# Side-chain swaps in an antibody Fv against small ribosomal subunit protein uS15c

The target, uS15c: MKKKGGRKIFGFMVKEEKEENRGSVEFQVFSFTNKIRRLASHLELHKKDFSSERGLRRLLGKRQRLLAYLAKKNRVRYKKLISQLDIREK

The starting Fv, numbered sequentially along each chain: VH: QVQLVQSGAEVKKPGASVKVSCKAFGYTFIYYVMHWVRQAPGQGLEWVGWIYPYNGNTRYAQKFQGRVTMTRDTSISTAYMELSRLRSDDTAVYYCARLPYILGDLSASWGQGTMVTVSS VL: DIQMTQSPSSVSASVGDRVTIACQASQYVKKHLNWYQQRPGKAPQLLIYAANRLQSGVPSRFSGSGSGTDFTLTINSLQPEDFATYYCQQDYDTPYTFGGGTKLEIK

Every structure and outcome here comes from computer prediction, with nothing measured in a lab.

## Round 1: VH V33W, VL D91E and VL Y92E

Is the binder with these three swaps predicted to be weaker or stronger?

Result: Weaker, so the starting design remains the current lead. Neither version settles reliably on the target, which leaves no contacts to explain the loss.

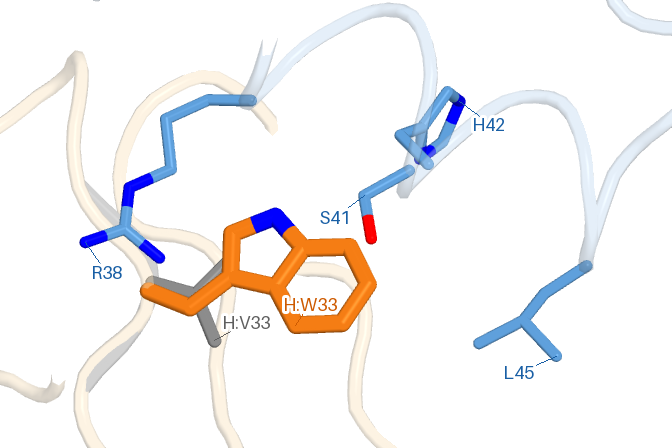
VH V33W near target R38, S41, H42 and L45, with the old side chain in gray overlaid on the new pose, the new one in orange and target residues in blue. In every panel, a dashed line is a polar contact in that particular model; the text goes by what most predictions agree on, which may be fewer bonds.

## Round 2: VH Y52Q

How does VH Y52Q stack up against the current lead on predicted binding?

Result: Behind it, and the swap is dropped. A flexible amide replaces an aromatic ring in CDR-H2, but the binder's placement stays too uncertain to say why that hurts.

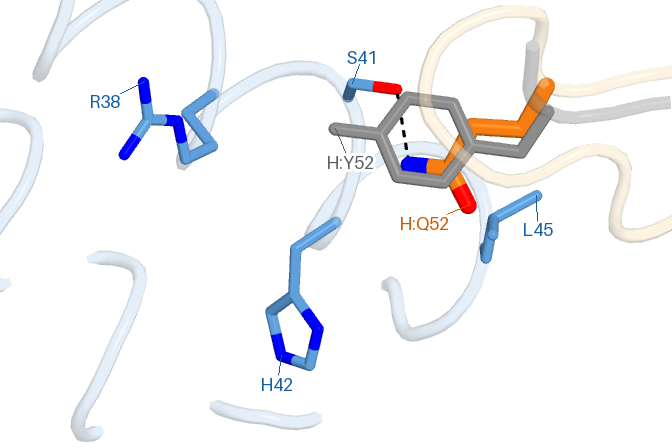
VH Y52Q with target R38, S41, H42 and L45.

## Round 3: VL H32Y

Does VL H32Y undermine the current lead's predicted binding?

Result: No, it improves it, and the swap is kept. The binder now takes a definite position, with this CDR-L1 tyrosine resting against target K47. The larger ring plausibly gives the lysine's long hydrocarbon stem a better surface to lie on.

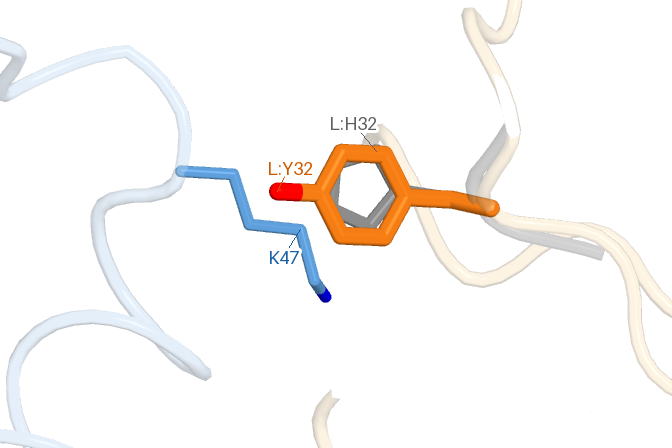
VL H32Y beside target K47.

## Round 4: VH L103I and VL Y49P

Weaker or stronger: what should we expect with VH L103I and VL Y49P?

Result: Far weaker in the prediction, and both are discarded. In the current lead, VH L103 in CDR-H3 nestles against target L56, R57 and L60, while framework residue VL Y49 hydrogen-bonds to target R88. After the swaps, no dependable pose remains. Isoleucine branches closer to the backbone and may fit poorly, while proline removes the hydroxyl and may distort the framework. Either could be responsible.

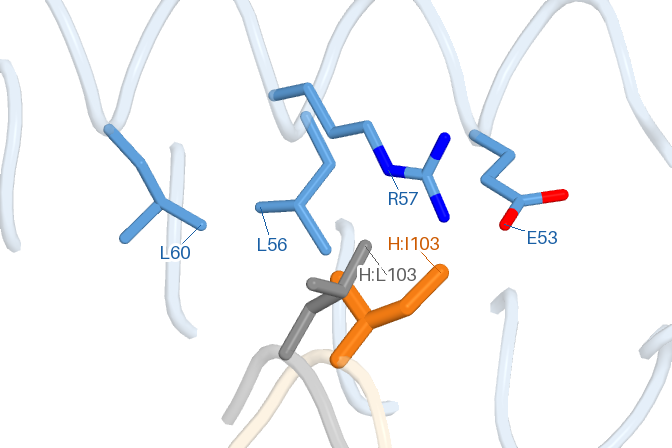
VH L103I with target E53, L56, R57 and L60.

## Round 5: VH Y52K, VH G104I and VL K30R

How does this triple swap compare with the current lead on modelled binding?

Result: Ahead of it, and all three carry forward. VL K30 in CDR-L1 has no stable partner, whereas arginine forms a salt bridge with target E53, lies against target F50 and hydrogen-bonds to the backbone of target K47. Its broad, flat charged group suits such multiple duties. VH I104 turns glycine's glancing contact with target A40 into real packing. VH K52 keeps the tyrosine's contact with target S41 but gives up target L45.

The pose also shifts. VL D91 gains a salt bridge with target K47, and VL K31 approaches the similarly charged target R57. VH Y31 loses its backbone hydrogen bond to target S41, and VH Y32 loses its hydrogen bond and packing with target R37. No single swap can claim the net gain.

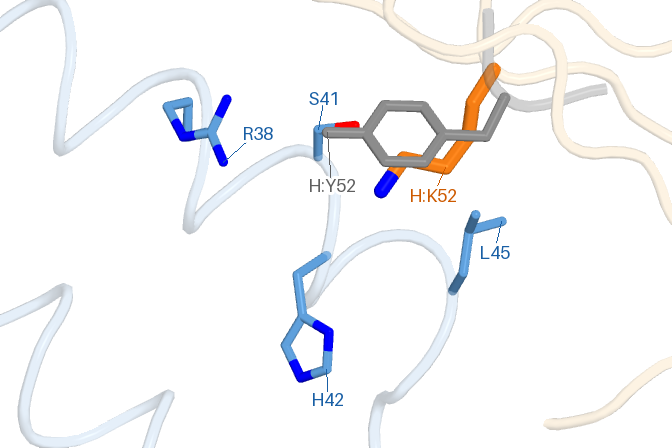
VH Y52K with target R38, S41, H42 and L45.

## Round 6: VL D91E

Does VL D91E undermine what the current lead is predicted to do well?

Result: Yes, it does, so aspartate stays. This CDR-L3 position keeps its backbone hydrogen bond to target K47 but loses the salt bridge. The charge is unchanged, so the extra methylene probably carries the carboxylate out of position.

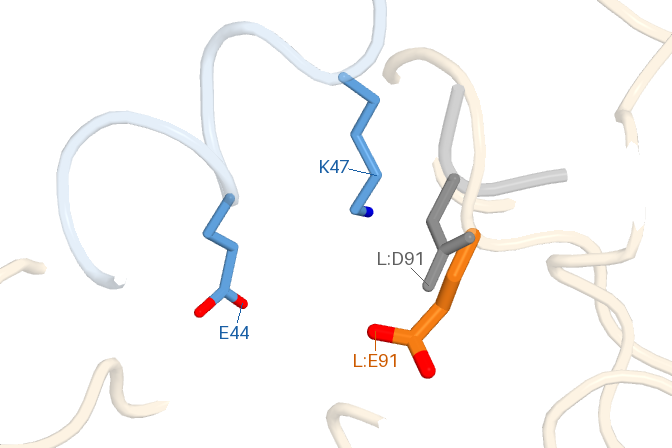
VL D91E with target E44 and K47.

## Round 7: VH D105L and VL Y32N

Is computed binding weaker or stronger with VH D105L and VL Y32N?

Result: Weaker, and neither is kept. VH D105 only grazes target R88, while leucine makes a backbone hydrogen bond to it and leans on target K90. However, VL N32 hardly reaches target K47, which also loses its hydrogen bond from VL R30 and its packing with VL Y92. The looser hold on that lysine seems to outweigh the gains.

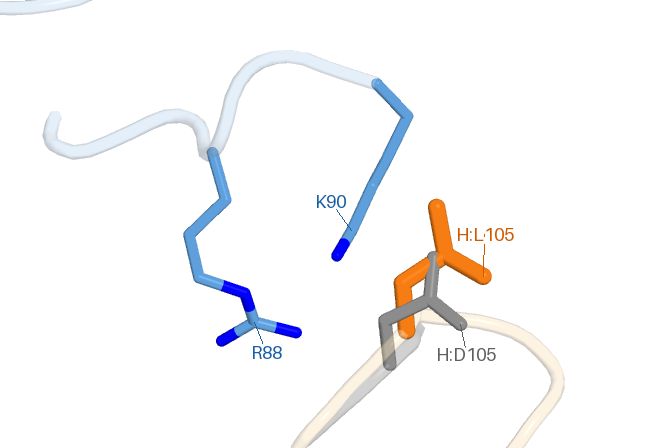
VH D105L with target R88 and K90.

## Round 8: VH Y31F and VH L106H

Where does the variant with both swaps stand against the current lead on predicted binding?

Result: Behind it, so the lead is unchanged. In CDR-H1, VH F31 sits against target R37 just as tyrosine does. In CDR-H3, VH H106 loses leucine's faint contact with target E44, which gains a hydrogen bond from VH H35. These contacts do not clearly explain the decline.

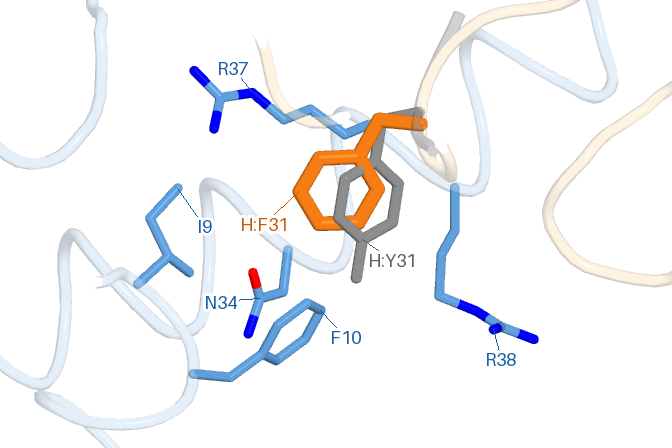
VH Y31F with target I9, F10, N34, R37 and R38.

## Round 9: VH Y32W, VH L103Q and VH L106N

Do these three swaps undercut the current lead's modelled hold on the target?

Result: Yes, severely, and all are dropped. Beforehand, VH L103 presses on target E53 and L56, VH Y32 brushes target R37 and E44, and VH L106 also brushes that glutamate. Afterwards the binder cannot be placed with confidence. Making a packed leucine polar is a plausible cause, though the bulkier tryptophan or the asparagine could also disturb the loops.

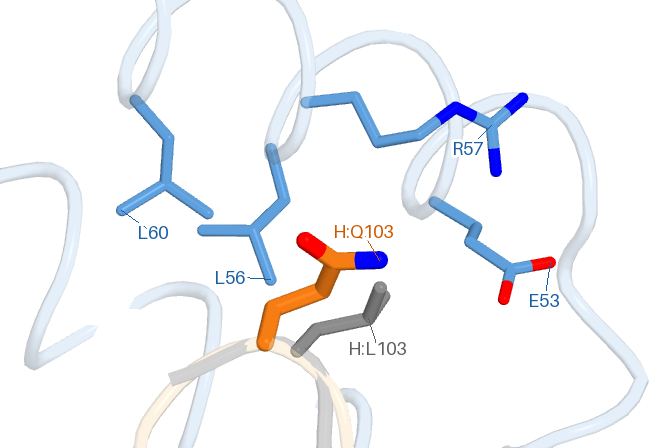
VH L103Q with target E53, L56, R57 and L60.

## Round 10: VH Y27K and VH L106F

Weaker or stronger in the prediction: the binder with VH Y27K and VH L106F?

Result: Weaker, and both are set aside. VH Y27 in CDR-H1 has no lasting target contact, while lysine hydrogen-bonds to the backbone of target Q84. VH F106 loses leucine's light touch on target E44. Elsewhere, VH H35, Y101 and D105 gain contacts with target E44, L56 and R88, respectively. The added contacts leave the loss unexplained; perhaps VH L106 helps to shape its loop.

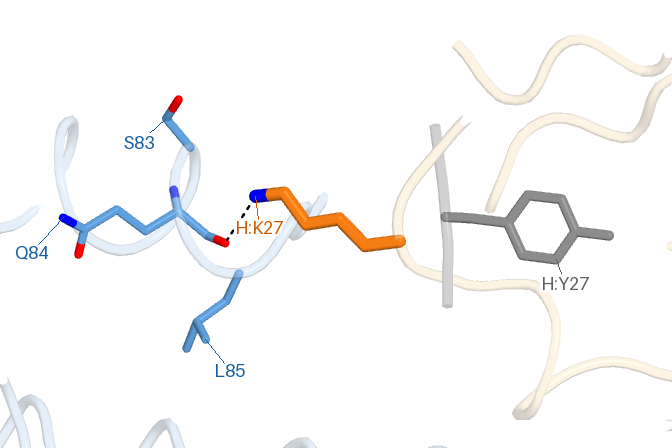
VH Y27K near target S83, Q84 and L85, with the old binder overlaid on the new pose.

## Round 11: VH Y101E

How does VH Y101E measure up to the current lead on computed binding?

Result: Far behind it, so tyrosine stays. This CDR-H3 ring lies across target L43, E44 and K47, and with glutamate the binder has no convincing pose. The swap removes a broad packing surface and probably puts a negative charge beside target E44.

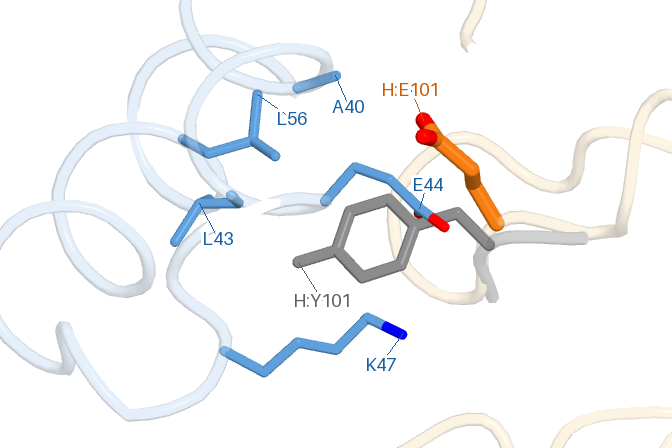
VH Y101E with target A40, L43, E44, K47 and L56.

## Round 12: VH Y27E

Does VH Y27E erode the current lead's expected binding?

Result: Yes, and it is not kept. The tyrosine has no regular partner on the target, but glutamate ends up near target D86, where repulsion may cost it. Lysine here also belongs to a losing variant, so the ring itself may help support CDR-H1.

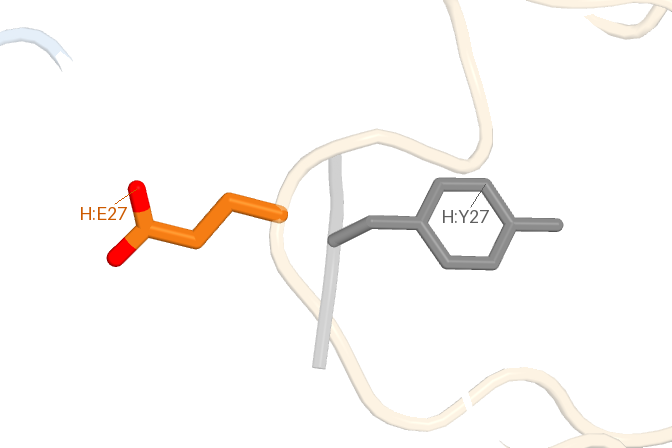
VH Y27E with the old binder overlaid on the new pose and no target residue near enough to draw.

## Round 13: VH K52D, VH Y101H and VH L103R

Do these three swaps make predicted binding weaker or stronger?

Result: Much weaker, and none survives. VH D52 retains only a trace of lysine's contact with target S41. VH H101 contacts target A40 and hydrogen-bonds to its backbone, but abandons the tyrosine's spread over target L43, E44 and K47. VH R103 keeps leucine's packing and adds a salt bridge with target E53.

Meanwhile, target K47 loses its salt bridge with VL D91, though it gains a hydrogen bond from VL Y96. The new polar contacts apparently cannot repay what is lost.

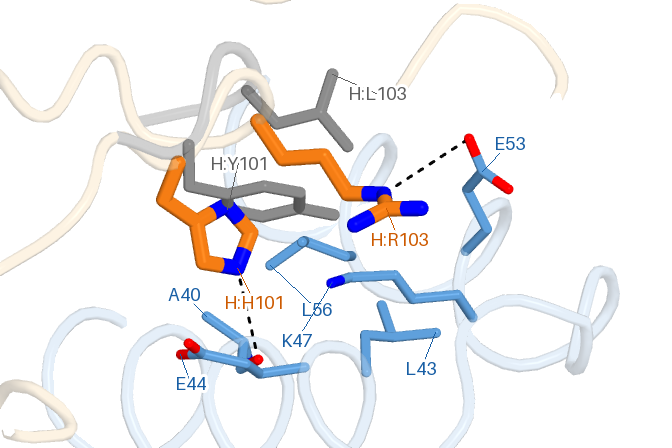
VH Y101H and VH L103R near target A40, L43, E44, K47, E53 and L56, with the old binder overlaid on the new pose.

## Round 14: VL Y32D

How does VL Y32D fare against the current lead on modelled binding?

Result: Far behind it, and tyrosine is retained. Aspartate might seem a natural partner for target K47, yet replacing the ring that rests on that lysine leaves no reliable pose. Taken with histidine and asparagine at this position, it suggests that a large aromatic face matters more here than an opposite charge.

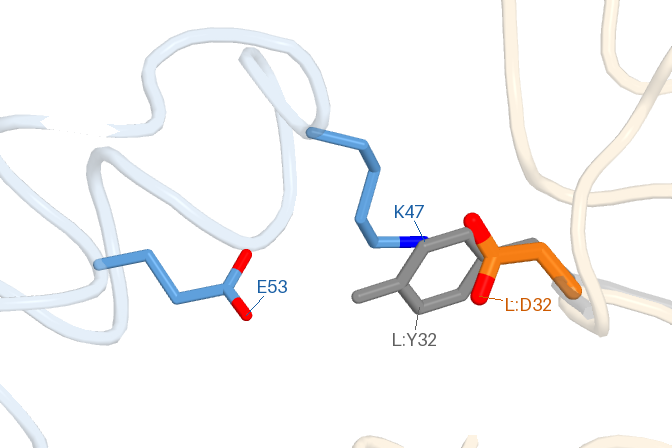
VL Y32D with target K47 and E53.

## Round 15: VH D105E and VL Y96F

Do VH D105E and VL Y96F undermine the current lead's predicted strengths?

Result: No, they build on them, and both are kept. Where VH D105 only skims target R88, the longer glutamate forms a salt bridge. In CDR-L3, VL Y96 scarcely meets target E44 and L45, while phenylalanine settles against that leucine. Extra reach and a less polar ring both make chemical sense, but their contributions cannot be separated.

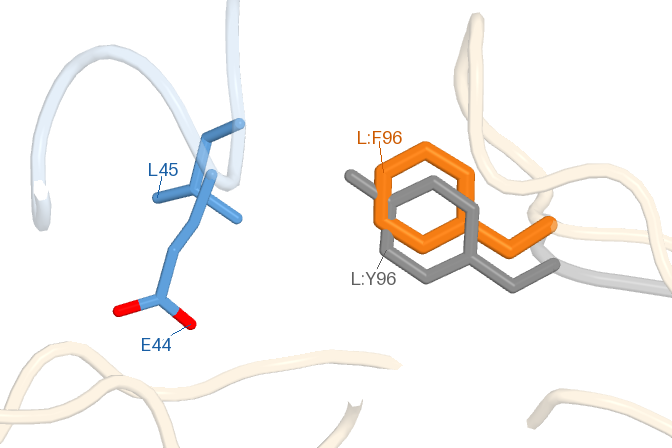
VL Y96F with target E44 and L45.

## Round 16: VH T28N, VH Y101N and VH E105N

Weaker or stronger: what is predicted with these three asparagines?

Result: Weaker, so the current lead stands. VH position 28 makes no consistent contact either way. VH N101 trades packing across target A40, L43, E44, K47 and L56 for a hydrogen bond to the backbone of target A40, and VH N105 gives up the salt bridge with target R88. VL F96 also leaves target L45. These losses probably outweigh new contacts from VH Y32, V33 and H35.

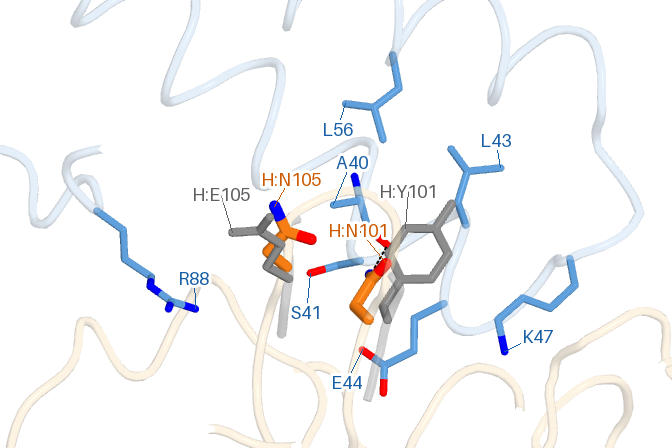
VH Y101N and VH E105N with target A40, S41, L43, E44, K47, L56 and R88.

## What does this target want from a binder?

The best design carries VH Y52K, G104I and D105E with VL K30R, H32Y and Y96F. Its predicted binding is far better than the starting design's, although the modelled interface is only moderately confident.

Its sequence: VH: QVQLVQSGAEVKKPGASVKVSCKAFGYTFIYYVMHWVRQAPGQGLEWVGWIKPYNGNTRYAQKFQGRVTMTRDTSISTAYMELSRLRSDDTAVYYCARLPYILIELSASWGQGTMVTVSS VL: DIQMTQSPSSVSASVGDRVTIACQASQYVRKYLNWYQQRPGKAPQLLIYAANRLQSGVPSRFSGSGSGTDFTLTINSLQPEDFATYYCQQDYDTPFTFGGGTKLEIK

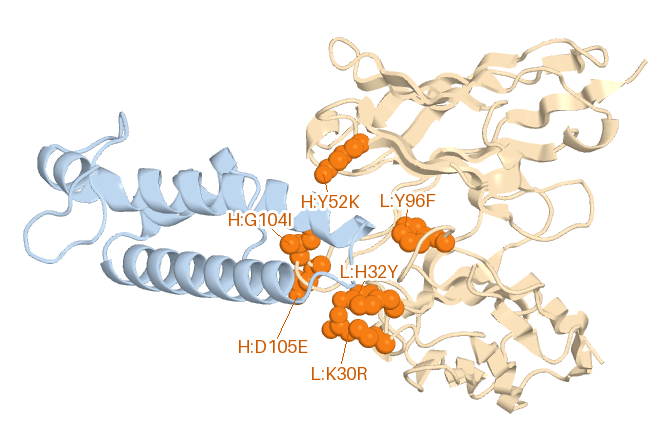
The whole final complex, with the target in pale blue, the binder in pale orange and side chains that differ from the start as orange spheres.

The predictions favor aromatic and nonpolar packing on the target's helices. VH Y101 spans target A40, L43, E44, K47 and L56, VH L103 meets target E53, L56 and R57, and VH I104 covers target A40. VL F96 gathers around target L45 with VH V33, W50 and K52.

They also favor enclosing target K47 with a large ring at VL 32, a short acid at VL 91 and an arginine at VL 30 that also pairs with target E53. Acids appear to need the appropriate reach: aspartate at VL 91, but glutamate at VH 105 for target R88. VL D93 supplies a further salt bridge with target K48.

The predictions disfavor smaller polar residues at VH 101 or VL 32, and an acid at VH 27. Every variant replacing VH L103 or L106 also loses, though always alongside other swaps. Across these rounds, a new hydrogen bond or salt bridge looks like a poor trade for the packing of VH Y101 or VL Y32.